Mutating a nanobody against a Tissierellia glutaredoxin domain

The target was a glutaredoxin domain-containing protein from Tissierellia.

Target sequence: MISKKVVFGSKLCPDCIVMKNELDKRNIKYLYLDITENLANLKKFLKFRENRAFDFAKENGSIGIPAMVINDGEKIIFSIEEFDKLNK

The site considered here comprised target helix residues P14, D15, I17, V18, E22, F56, N60, I80 and E81, and loop residues L12, S62, I63 and G64. The binder was a 125-residue nanobody, initially without a reliable predicted pose.

Starting sequence: QVQLVESGGGVVQTGDSLMLSCTVSGHTFISYYMGWFRQTPRKQREFVAAIHSVVPYTIYGNSVKGRFTVSRDNAKNMVYLRMNSLKPEDTAVYFCAVNRYYSDLTPREKLYDYWGQGTQVTVSS

Predicted structure:
Amino acid sequence: MISKKVVFGSKLCPDCIVMKNELDKRNIKYLYLDITENLANLKKFLKFRENRAFDFAKENGSIGIPAMVINDGEKIIFSIEEFDKLNK
Amino acid sequence: QVQLVESGGGVVQTGDSLMLSCTVSGHTFISYYMGWFRQTPRKQREFVAAIHSVVPYTIYGNSVKGRFTVSRDNAKNMVYLRMNSLKPEDTAVYFCAVNRYYSDLTPREKLYDYWGQGTQVTVSS
């Protein structure tokens, strides 16, 4: 079964750079959407940001990136360590 | 079980330089921030500086910008704080700490999950 992975991030975000590099090293297929590149990417991100998975980010005043959205929001994770736990 | 140990504190004169070290041991992470905070009596811990574990990204508190430099040596699991042009106001217990989340929020103390025991820096006239 193929999982759809969309990563929201920014070239200005150090943690986003790290997640992208680590996924590339693992040859993981994903779509990368830079939310600071254009408004369409930002609008798409903001739609997902209403998900309860972002409550920690909202409570702490964080943007909430990097965010990997799996299968259109069935799972949302925020670190490469979380990704590794899903794949064992 | 991340353990953090600071070293390099001591007594110096106004205008001197001093370098603090923080050794990180135990479970390590790929992406995190190593931060330096300082504490004087009757004040909240003040953010001093932070450095990202992977990318060349640093953050400094306003009171130390231009005088202090944070750096790291990942091969040795060490982070350094070089403090130049020291003033009596820099007298404090200096702590290193680790923040695993949300680099874009700046130096919020409550986002740091692991803390060292601290090292005393005293700057005399």

Nothing was measured in a laboratory: every structure and every effect came from computation. Each mutant was compared with the parent sequence, meaning the best design up to that point. All mutations were in the nanobody, and numbering runs sequentially along each chain rather than by an antibody scheme.

Y102G+L111F increased predicted affinity and became the parent sequence. A defined pose emerged, with these CDR3 positions facing the target: F111 lay against target F56 and N60, while G102 only grazed target D15. The new ring may have supplied an aromatic partner for F56, and glycine may have relieved crowding or let the loop bend, but their contributions could not be separated.

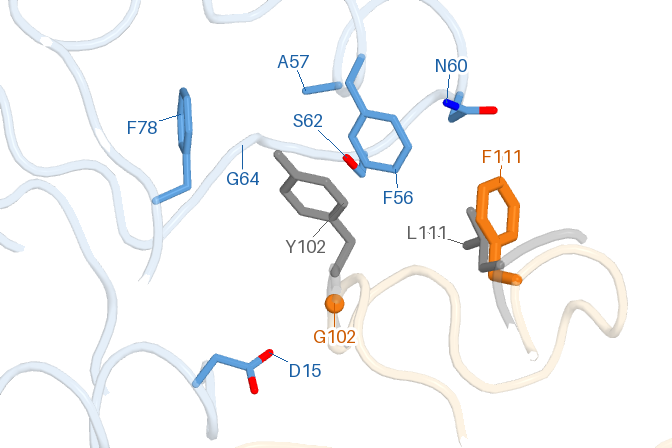
Y102G and L111F near target D15, F56 and N60, with old side chains in gray, new ones in orange and target residues in blue. In every panel, a dashed line is a polar contact in that particular model; some don't hold up in repeat predictions, and the text doesn't count them.

F29L+Y57W+D104S was predicted to bind far more weakly, leaving the parent sequence in place. In the parent, F29 of CDR1 brushed target E81, Y57 of CDR2 rested on target P14, and D104 met target S62 while hydrogen bonding to the I63 backbone. The mutant had no dependable pose, so a bulkier ring at 57 and a shorter reach at 104 were only possible causes.

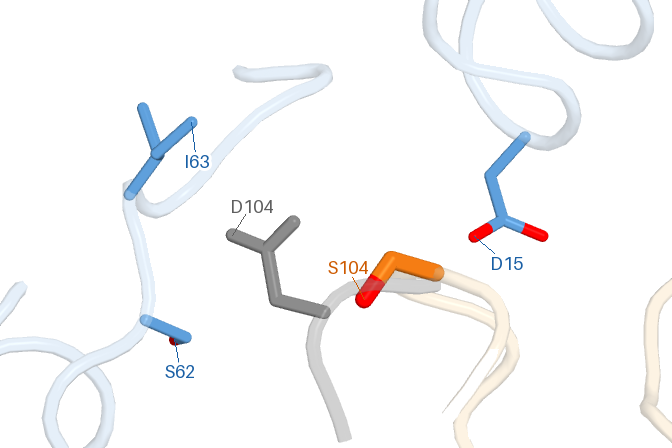
D104S near target D15, S62 and I63, with the mutant laid onto the parent's pose.

Y33P+V55I+F111L was computed to be strongly unfavorable and was dropped. Y33 in CDR1 had hydrogen bonded to target D15, V55 in CDR2 had contacted target P14 and I17, and F111 had covered target F56 and N60. Proline cannot donate that bond and can distort a strand, while leucine lacks the flat face of phenylalanine. Either might explain why the model no longer settled on a pose.

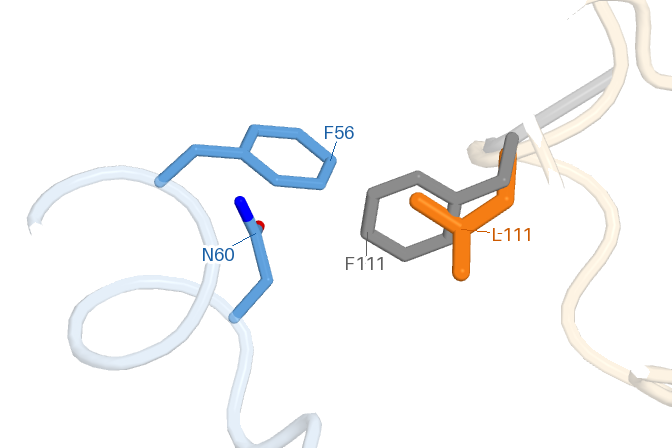
F111L beside target F56 and N60, with the mutant superimposed on the parent's pose.

Y33L+Y57F+K110L was a much poorer predicted binder and was not kept. Its placement was uncertain. Y57 had leaned on target P14, which phenylalanine could also do, and K110 in CDR3 had scarcely reached target N60. Removing the Y33 hydroxyl that bonded to target D15 therefore seemed the likeliest cost.

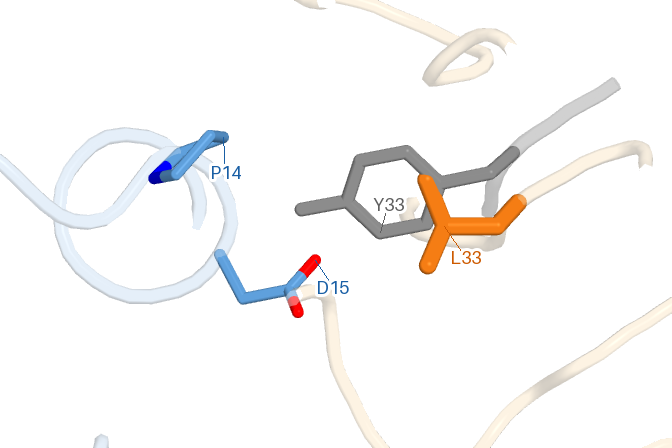
Y33L near target P14 and D15.

With Y33K+V55F+D104L, predicted affinity decreased, and the parent sequence stayed. No credible pose replaced the contacts of Y33 with target D15, V55 with P14 and I17, and D104 with S62 and I63. Lysine could in principle pair with D15, but a complementary charge was not enough in this combination.

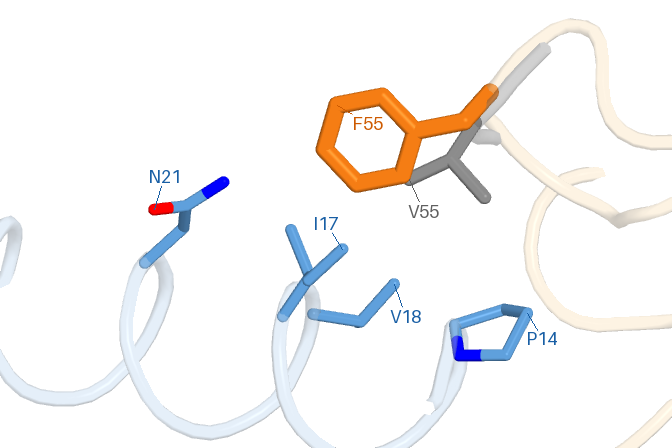
V55F among target P14, I17, V18 and N21, with the mutant overlaid on the parent's pose.

M34V+S103I+D113E was predicted to bind far more tightly and became the parent sequence. Only position 103, in CDR3, touched the target consistently. Like serine, isoleucine sat against target P14 and hydrogen bonded to D15 through its backbone, a bond that can survive a side-chain swap. Its larger nonpolar surface may have suited the proline ring, or V34 and E113 may have acted on loop shape. The unchanged contacts did not explain so large a gain.

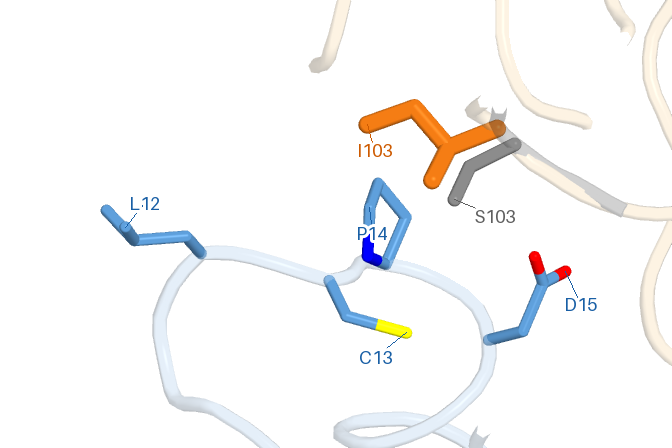
S103I beside target L12, C13, P14 and D15.

V55Y+Y57Q+G102F was expected to hurt greatly and was discarded. The pose, in which V55 met target P14 and I17, Y57 met P14 and G102 skimmed D15, became unreliable. Rings at 55 and 102 may have crowded places held by small residues, while glutamine removed a ring that suited the proline.

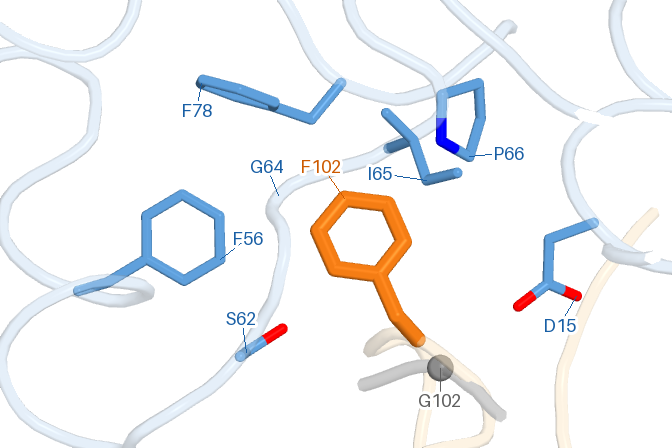
G102F amid target D15, F56, S62, G64 and neighboring residues.

Predicted affinity fell steeply with Y33F+H52N, so the parent sequence was retained. Y33 and the CDR2 residue H52 had both hydrogen bonded to target D15, with H52 also lying on P14. The mutant could not be placed with confidence. Phenylalanine lacks the tyrosine hydroxyl and asparagine is shorter than histidine, so the D15 carboxylate may have been left short of partners.

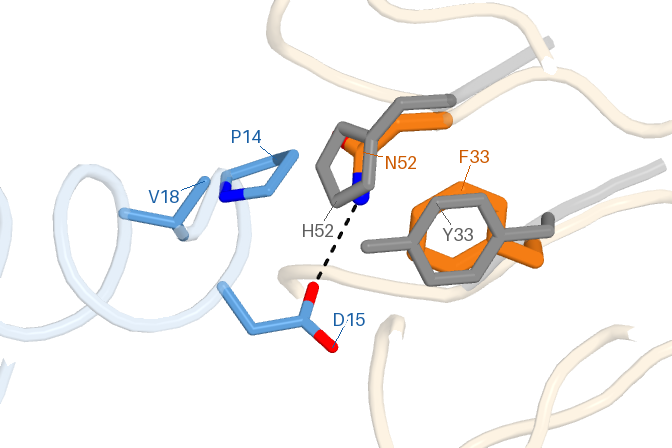
Y33F and H52N near target P14, D15 and V18.

H52V+V54L was also a far poorer predicted binder and was set aside, with no well-defined pose. Valine could not reproduce the H52 hydrogen bond to target D15, and leucine may have fitted less well where V54 of CDR2 had touched target V18.

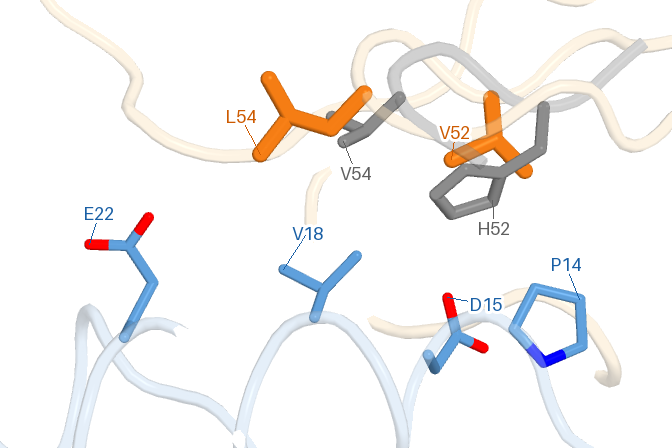
H52V and V54L near target P14, D15, V18 and E22.

Y33N+Y101F was computed to be highly unfavorable and was not carried forward. Its pose was again uncertain. Phenylalanine kept the ring with which Y101 of CDR3 had met target F56, whereas asparagine, though polar, was probably too short to reach target D15 as Y33 had.

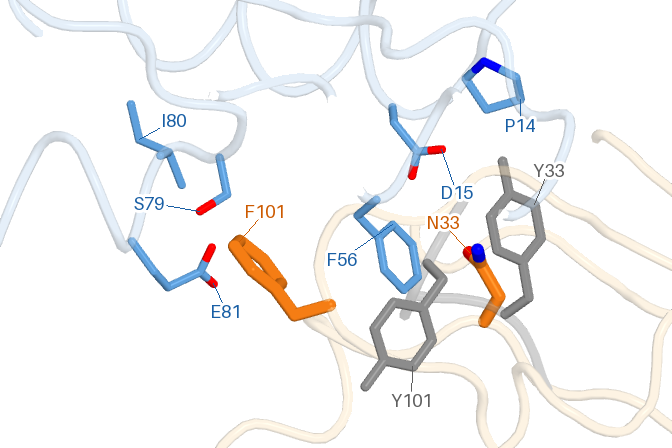
Y33N and Y101F near target P14, D15, F56 and E81, with the mutant laid onto the parent's pose.

F111L+E113D sharply decreased predicted affinity, and the parent sequence stood. Where F111 had pressed against target F56 and N60, leucine only brushed N60, and a new contact between nanobody L105 and N60 did not compensate. Position 113 had no lasting target contact in either form, which pointed to the lost ring, although an indirect effect of E113D remained possible.

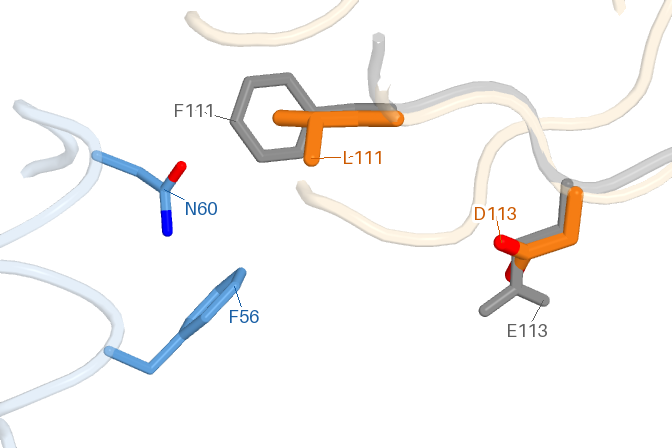
F111L and E113D, shown with target F56 and N60.

V55L+G102Y+L105I was predicted to bind much more weakly and was dropped. No trustworthy pose remained to show what became of V55 on target P14 and I17, or of L105 in CDR3 on target F56 and S62. Both swaps kept a hydrophobic side chain but changed its shape, and tyrosine restored bulk at 102, where glycine had grazed target D15. Poor fit was plausible at any of them.

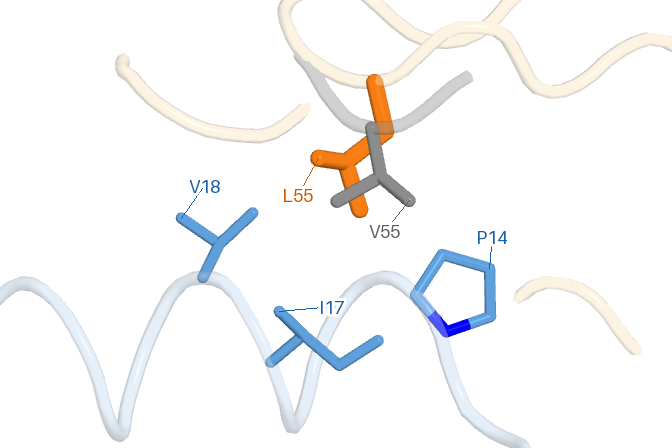
V55L beside target P14, I17 and V18.

F29D+S31Y was expected to hurt substantially and was not adopted. Where F29 had lightly touched target E81, aspartate put a negative charge beside it, probably causing repulsion. Tyrosine at 31 in CDR1 contacted target D15 and V18 but lacked the serine's hydrogen bond to D15, and nanobody V55 lost touch with target I17.

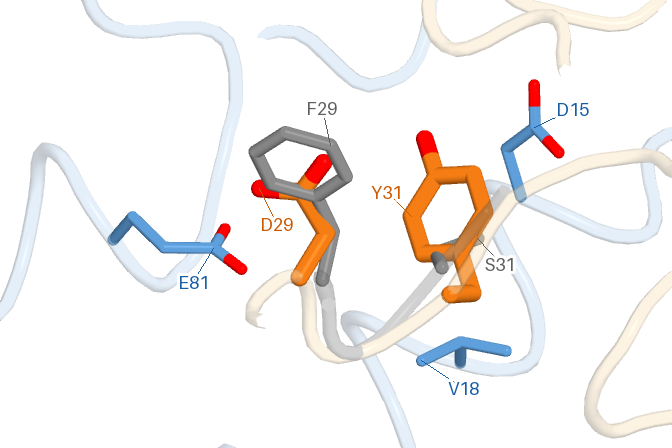
F29D and S31Y near target D15, V18 and E81.

Y57F+T106V+P107T was a better predicted binder and became the parent sequence. F57 rested on target P14 as tyrosine had, suggesting that the hydroxyl was dispensable and that Y57F was not the main fault in the earlier Y33L mutant. CDR3 positions 106 and 107 made no steady target contact before or after, and nanobody I30 lost its contact with target I80. The contacts offered no clear reason for the gain.

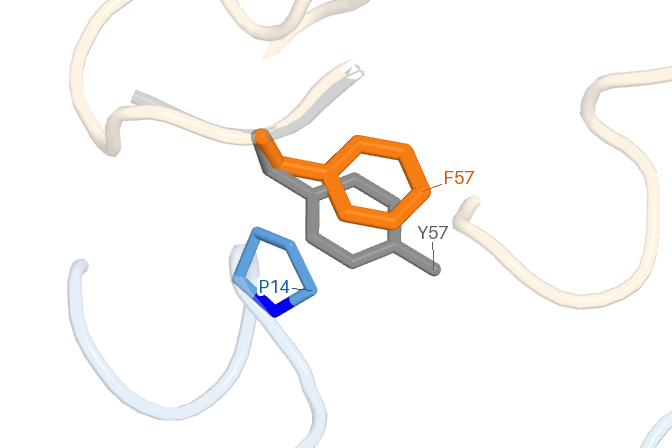
Y57F beside target P14.

H52N+V54N+D104F left predicted affinity about the same, so the parent sequence was kept. N52 gave up the hydrogen bond to target D15 and only skimmed the surface, while N54 still met target V18. F104 lost the bond to the target I63 backbone but spread over S62, I63 and I65. Elsewhere, nanobody S31 lost its bond to D15 and L105 moved from target S62 to N60, while I30 gained contact with I80 and I103 with D15. Added packing may have offset the lost bonds. Since H52N was tolerated here, Y33F looked the likelier problem in Y33F+H52N.

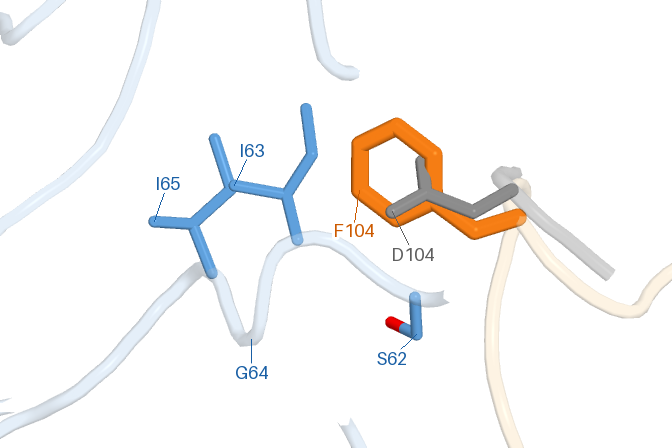
D104F beside target S62, I63, G64 and I65.

I30H+S31N+H52I was computed to be very unfavorable and was discarded. H30 in CDR1 kept the backbone hydrogen bond to target E81 but lay against I80 instead of E22, and N31 preserved the serine's contacts with target D15 and V18. I52 stayed on target P14 without bonding to D15, while nanobody V55 shifted from P14 and I17 to V18. That shift, or a nonpolar group near the carboxylate, may have mattered more than the missing bond alone.

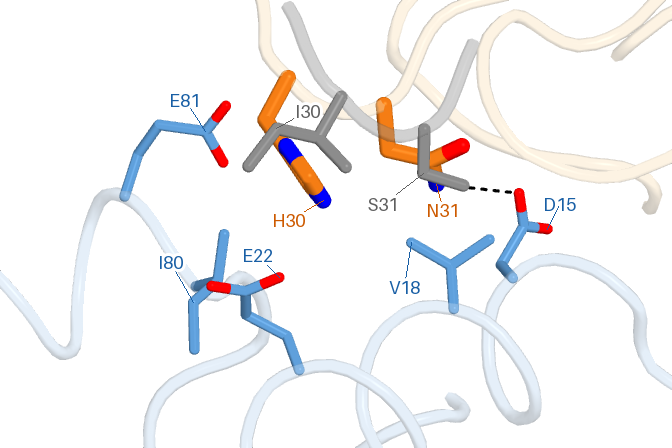
I30H and S31N near target D15, V18, E22, I80 and E81.

The best design overall carried M34V+Y57F+Y102G+S103I+T106V+P107T+L111F+D113E. It had a confidently modelled interface and was predicted to bind far more tightly than the starting nanobody.

Final sequence: QVQLVESGGGVVQTGDSLMLSCTVSGHTFISYYVGWFRQTPRKQREFVAAIHSVVPFTIYGNSVKGRFTVSRDNAKNMVYLRMNSLKPEDTAVYFCAVNRYGIDLVTREKFYEYWGQGTQVTVSS

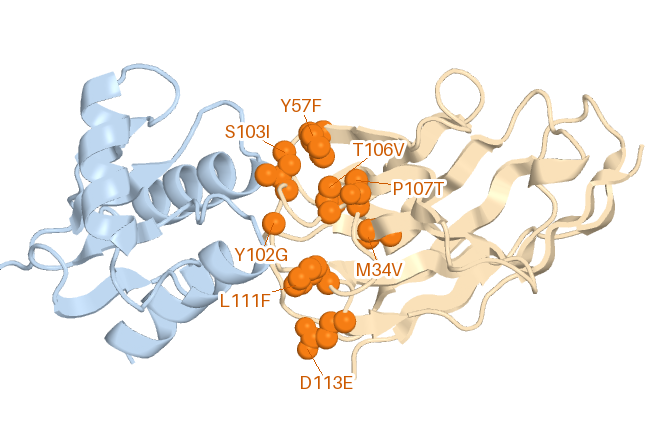
The final complex, with the target in pale blue, the nanobody in pale orange and side chains differing from the start as orange spheres.

The predictions favored a binder that surrounded target D15 with hydrogen bond donors, here S31, Y33, H52 and the backbone of I103. Every mutant that replaced Y33 fared worse, though none changed it alone. Around target P14, I17 and V18, the favored surface was largely nonpolar, with valines at 54 and 55, an aromatic ring at 57 and isoleucine at 103. Target F56 and N60 were best served by phenylalanine at 111, with Y101 and L105 also on F56. At the edges, I30 bonded through its backbone to target E81, while R108 and D104 bonded to the backbones of target N60 and I63. Positions 52 and 104 allowed some exchange of polar contacts within a combined mutant. The predictions argued against larger side chains at 55 and 102, leucine at 111, an acidic residue facing target E81, and purely nonpolar replacements for the side chains that bonded to D15.